Substitutions in a minibinder against a bacterial acetyltransferase

The target is a bacterial acetyltransferase: MKKLILWGSGGHAREVLHMCGQLGIEVAGFLDERPEMKGRFVDDIEVLGTLSDIYHLRDQAEIFCASVGDPSLKKRFSEMTRSAGFQFAPPLIHPVVNISNRNTIGIGSVICEGTIMTTNIRIGDHVIINRGTNISHDNIIEDYATISPGGNIAGNVTVKEGAYIGIGSSIREKVIIGAWSMIGGGAFVKDDVPEKSLYAGVPAVFKKRLEE

The starting binder is: GIDLSAVRYQSVKFRRRNDDGELAWYYLFLIRFRDDGVTQHRYARLEMVGDDDAAAAEAIEEVLS

All structures and outcomes here are computed predictions rather than measurements, and real binding may differ.

Trial 1. What is the expected binding outcome of Arg17→Thr in the binder's first strand?

Result: Probably unchanged binding. Arginine and threonine both only graze target Gln87, so little seems to depend on this side chain. Binder Arg16 loses its own contact with Gln87 at no evident cost. The starting design remains the running best.

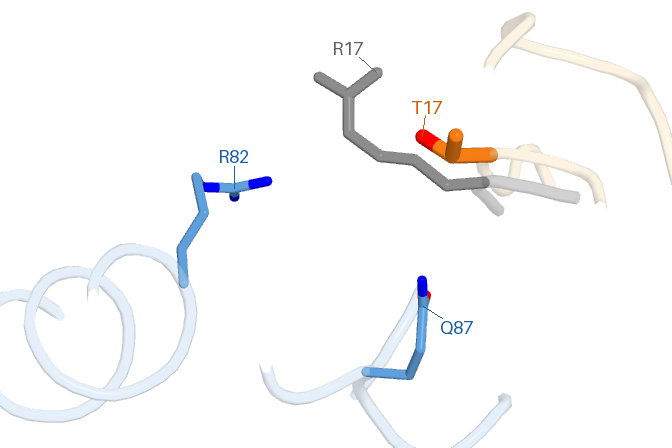
Arg17→Thr, with the old side chain gray, the new one orange, and target Arg82 and Gln87 blue. In every panel, a dashed line is a polar contact in that particular model; the text counts only contacts that most of the models share.

Trial 2. Say the first strand carries Lys13→Arg. Gain, loss, or no real change in predicted binding?

Result: No real change. Lysine skims target Thr104 and Ile105. Arginine keeps the positive charge and also reaches target Asn101 and Asn103, but just as faintly. The substitution is not kept.

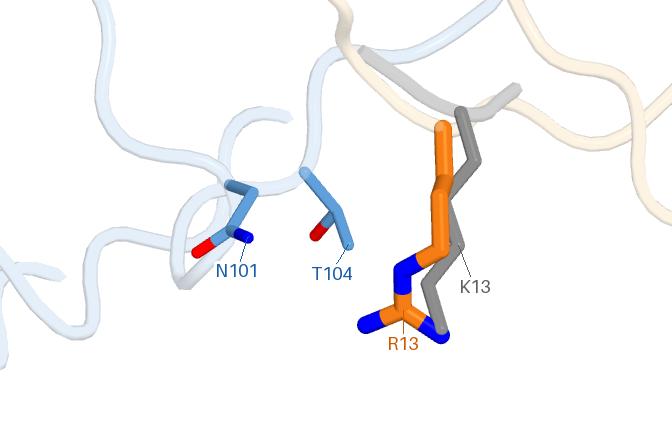
Lys13→Arg beside target Asn101 and Thr104.

Trial 3. Is the Arg16→Tyr + His41→Arg variant predicted to bind the target worse?

Result: Yes, worse. In the running best, binder Arg16 forms a salt bridge with target Glu62 and lies against Gln87 and Ile107, while binder His41, in the third strand, rests on target Pro95. The variant cannot be placed reliably on the target. Losing the charge pair may hurt, but the two substitutions' effects cannot be separated.

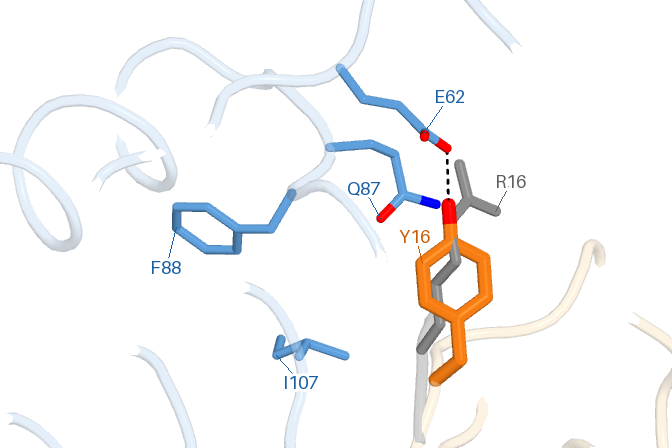
Arg16→Tyr with target Glu62, Gln87, Phe88 and Ile107.

Trial 4. If the binder carried Leu30→Phe in its second strand, would its predicted binding get stronger?

Result: No, it is expected to weaken instead. Leu30 sits against target Ile93, and with phenylalanine no dependable bound arrangement emerges. The rigid ring may be too bulky for this hydrophobic spot.

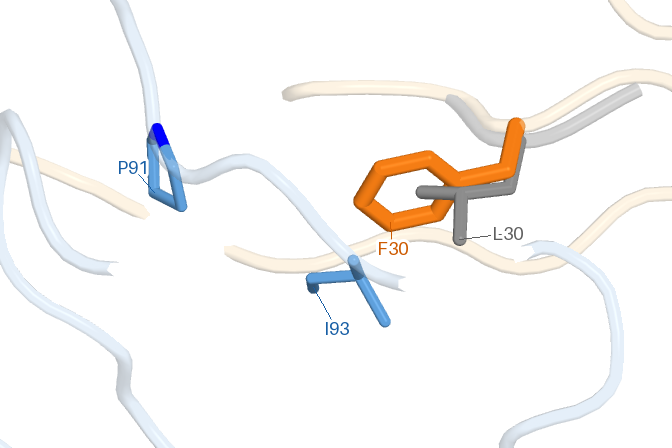
Leu30→Phe with target Pro91 and Ile93.

Trial 5. Suppose Arg15→Leu is introduced into the first strand. What happens to predicted binding?

Result: Probably little change at all. Either residue merely brushes target Ile107, suggesting that the charge here is dispensable. Binder Arg16 slips off target Gln87, and the running best stays as it is.

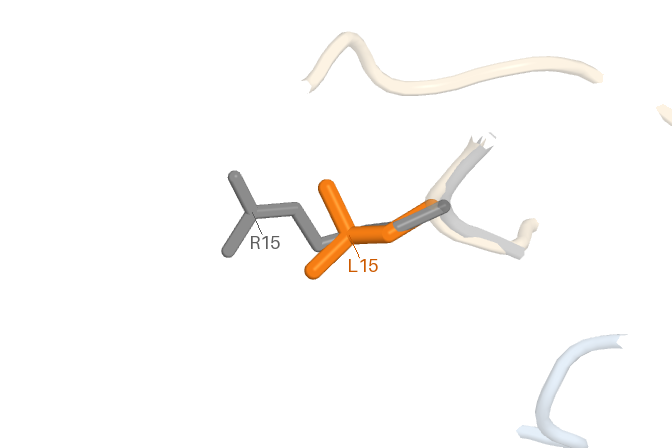
Arg15→Leu, with no target residue near enough to be drawn.

Trial 6. Does Tyr43→Met, in the third strand, damage predicted binding?

Result: It doesn't; predicted binding improves. Tyrosine contacts target Met1, Leu23, Ile25 and Leu92 and hydrogen-bonds to the backbone of Ile93. Methionine retains only Met1, Leu23 and Leu92. Elsewhere, however, binder Lys13 gains a backbone-to-backbone hydrogen bond with target Ile105 and binder Leu30 reaches target Ile99, while binder Arg16 leaves target Gln87. A slimmer hydrophobic side chain may let the whole sheet settle better. This variant becomes the running best.

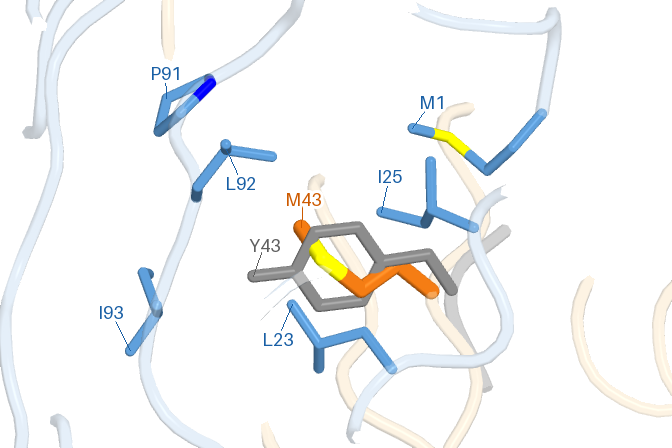
Tyr43→Met among target Met1, Leu23, Ile25, Leu92 and Ile93.

Trial 7. What is the expected binding outcome of Phe14→Asn in the first strand?

Result: Probably greatly diminished binding. The phenylalanine lies on target Pro90 and Pro91, whose rings make good partners for an aromatic face. Small, polar asparagine presumably cannot replace that packing, and the variant has no trustworthy placement on the target.

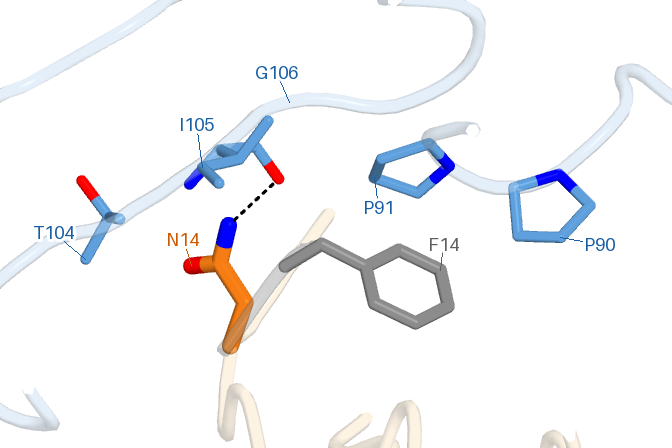
Phe14→Asn with target Pro90, Pro91 and Thr104 to Gly106.

Trial 8. Say the first strand carries Val12→Trp. Gain, loss, or no real change in predicted binding?

Result: A large loss. Valine nestles against target Ile99 and Ile105. The much larger tryptophan probably holds the strand away from them, although the modelled complex is too uncertain to show this.

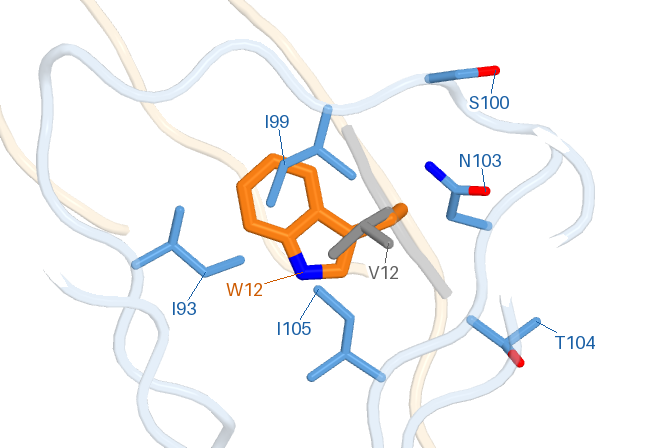
Val12→Trp with target Ile93, Ile99, Thr104 and Ile105.

Trial 9. Is a variant with Glu62→Asp in the binder's helix predicted to bind worse?

Result: No, about equally. Binder Glu62, distinct from the target's Glu62, has only a glancing contact with target Met1. The shorter aspartate makes no lasting contact, so little is given up. The running best is unchanged.

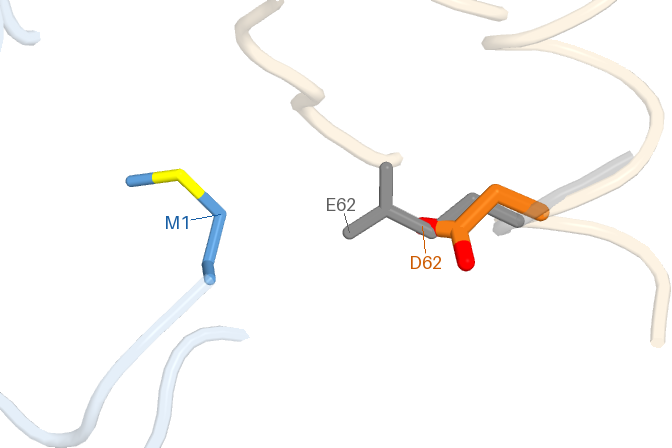
Binder Glu62→Asp near target Met1.

Trial 10. If the binder carried Gln10→Arg + Lys13→Arg, would its predicted binding get stronger?

Result: No, it is expected to weaken. Gln10, in the first strand, hydrogen-bonds to the backbone of target Val97 and Ile99 and leans on Ile99. Arg10 bonds to the backbone of target Pro95 and Val97 instead, and binder Leu30 also loses Ile99. Arg13 keeps the backbone bond to target Ile105 but gives up lysine's packing against Thr104. Since Lys13→Arg alone is neutral in the starting design, Gln10→Arg is the likelier cause, though it is not tested separately.

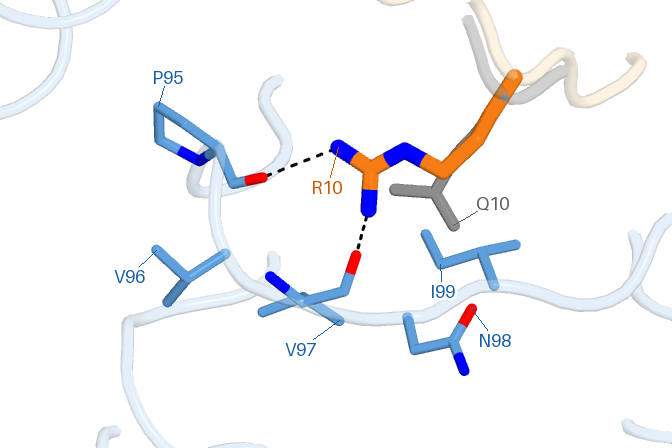
Gln10→Arg along target Pro95 to Ile99.

Trial 11. Suppose Val12→Phe is introduced into the binder. What happens to predicted binding?

Result: It probably weakens. The ring keeps valine's partners, target Ile99 and Ile105, and adds Pro91 and Ile93. Yet binder Lys13 loses its backbone bond to target Ile105, binder Trp25 comes off target Thr104, and binder Gln10 shifts its packing from target Ile99 to Asn98. The added bulk seems to win local contacts by displacing its neighbours.

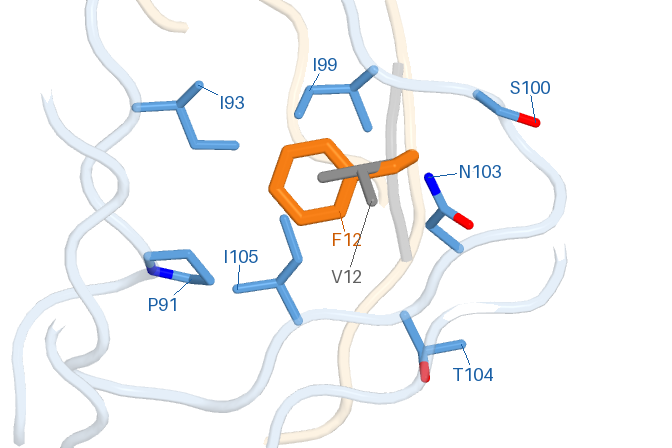
Val12→Phe with target Pro91, Ile93, Ile99 and Ile105.

Trial 12. Does Arg15→Asn damage predicted binding?

Result: It does; predicted binding suffers. The faint contact with target Ile107 disappears, as do the backbone bond from binder Lys13 to target Ile105 and the contact of binder Trp25 with target Thr104. Binder Arg16 gains a hydrogen bond to the backbone of target Phe88, and binder Met43 reaches target Ile25, evidently without compensating. Because leucine is tolerated here, asparagine's poorer fit to strand geometry is a more plausible reason than the lost charge.

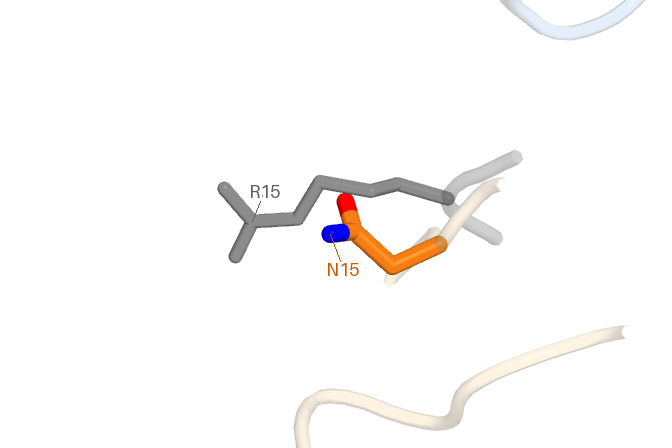
Arg15→Asn, with no target residue within drawing distance.

Trial 13. What is the expected binding outcome of Arg42→Pro in the third strand?

Result: Probably sharply diminished binding. Arg42 rests against target Gly24, whereas the proline variant finds no reliable position. Proline lacks a backbone amide hydrogen and restricts the chain's shape, so it may distort the strand that also presents binder His41 and Met43.

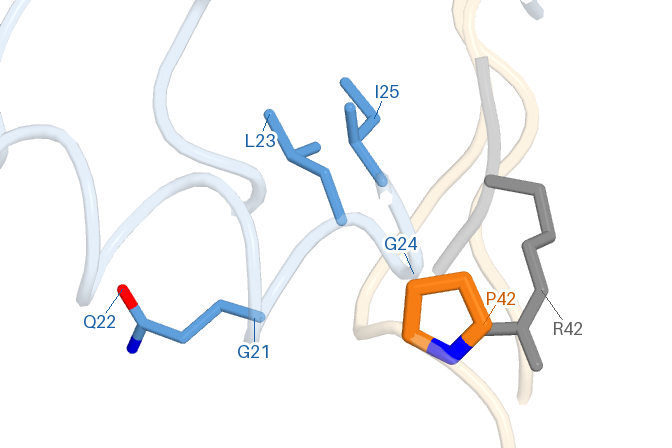
Arg42→Pro laid onto the running best's pose, beside target Gly21 to Ile25.

Trial 14. Say the binder carries Val12→Thr. Gain, loss, or no real change in predicted binding?

Result: No real change. Threonine stays against target Ile99 and trades the Ile105 contact for a hydrogen bond to the backbone of target Asn103. It shares valine's small, branched shape, so, given the aromatic variants, size appears to matter more here than strict hydrophobicity. The running best keeps valine.

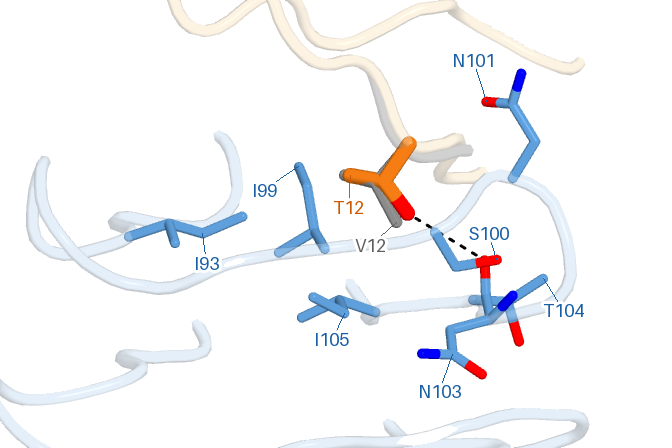
Val12→Thr with target Ile99, Asn103 and Ile105.

Trial 15. Is the Met43→Val + Asp52→Glu variant predicted to bind worse?

Result: No, better. Val43 keeps target Met1 and Leu23 and exchanges Leu92 for Ile25. Position 52, in the binder's helix, has no persistent target contact with either residue. Compact, strand-favoring valine plausibly suits this hydrophobic patch, but neither substitution is tested alone, so the credit belongs to the pair. Both enter the running best.

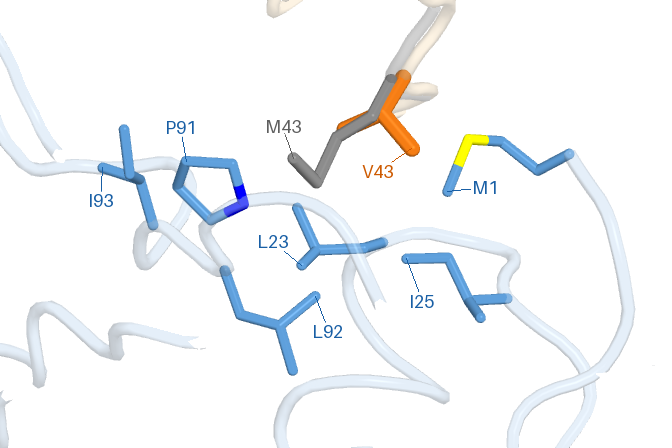
Met43→Val among target Met1, Leu23, Ile25 and Leu92.

Trial 16. If the binder carried Leu28→Phe in its second strand, would its predicted binding get stronger?

Result: No, it is expected to weaken greatly. Phenylalanine keeps leucine's contacts with target Pro90 and Pro91 and adds Ile93. Meanwhile, binder Leu30 moves from target Ile93 to Pro95, and binder Phe14 picks up target Gly106. The ring may crowd Leu30 out of place, though these shifts do not fully explain so large a loss.

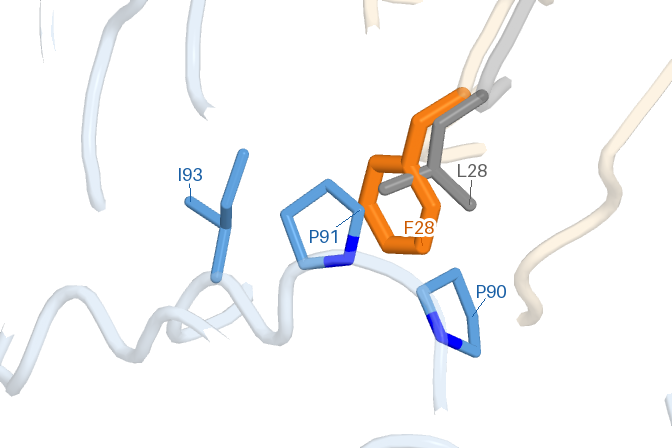
Leu28→Phe with target Pro90, Pro91 and Ile93.

Trial 17. Suppose Arg45→Tyr is introduced into the third strand. What happens to predicted binding?

Result: It likely improves. Arginine forms a salt bridge with target Glu62. Tyrosine hydrogen-bonds to the same glutamate and also lies against target Met1 and Pro90, apparently serving both the polar and nonpolar parts of this site. Binder Leu28 gains target Ile93, while binder Gln10 loses its packing against target Ile99 but keeps its hydrogen bonds. This variant becomes the running best.

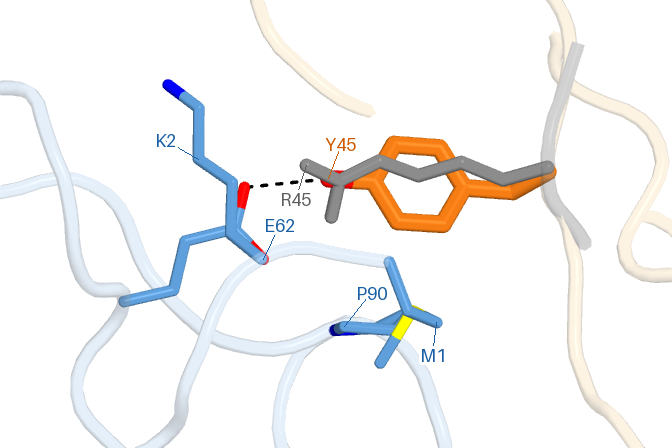
Arg45→Tyr with target Met1, Lys2, Glu62 and Pro90.

Trial 18. Does Glu62→Arg in the binder's helix damage predicted binding?

Result: It doesn't; predicted binding is stable. The marginal contact with target Met1 fades, and binder Gln10 again leans on target Ile99. Tolerance of both shortening and charge reversal suggests that this position contributes little. The substitution is not kept.

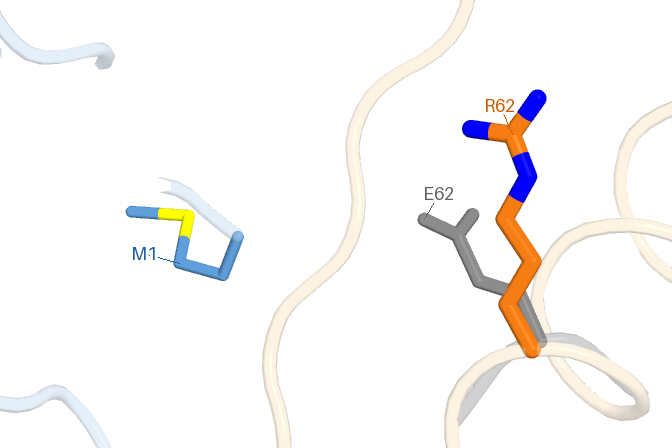
Binder Glu62→Arg near target Met1.

The overall best design carries Tyr43→Val + Arg45→Tyr + Asp52→Glu relative to the start and is predicted to bind far better: GIDLSAVRYQSVKFRRRNDDGELAWYYLFLIRFRDDGVTQHRVAYLEMVGDEDAAAAEAIEEVLS

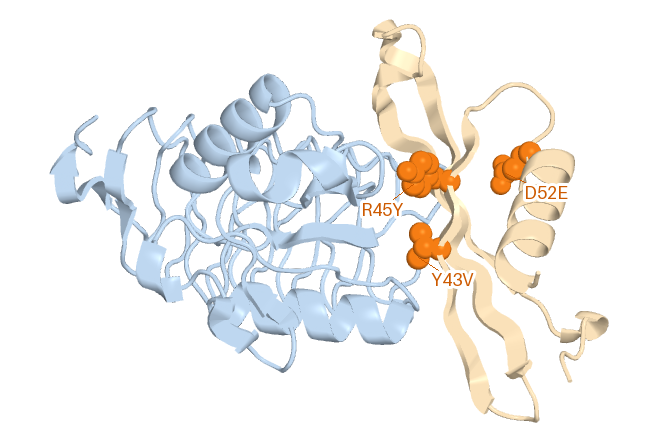
The final complex, with the target pale blue, the binder pale orange and the side chains that differ from the start as orange spheres.

Against this target, the predictions favor a binder sheet with closely fitted hydrophobic side chains: aromatic Phe14 over target Pro90 and Pro91, and leucines at 28 and 30 against target Ile93. Binder position 12 suits small, branched valine or threonine. Position 43 suits a nonpolar residue smaller than tyrosine near target Met1 and Leu23, with valine, tested alongside Glu52, faring best.

Around this core, the favored design has Gln10 and the backbone of residue 13 hydrogen-bonded to the target's backbone, and both Arg16 and Tyr45 engaging target Glu62. Binder positions 17 and 62 appear permissive. The predictions disfavor aromatic bulk at 12, 28 and 30, asparagine at 14 or 15, proline at 42, and the paired substitutions that remove Gln10 or Arg16.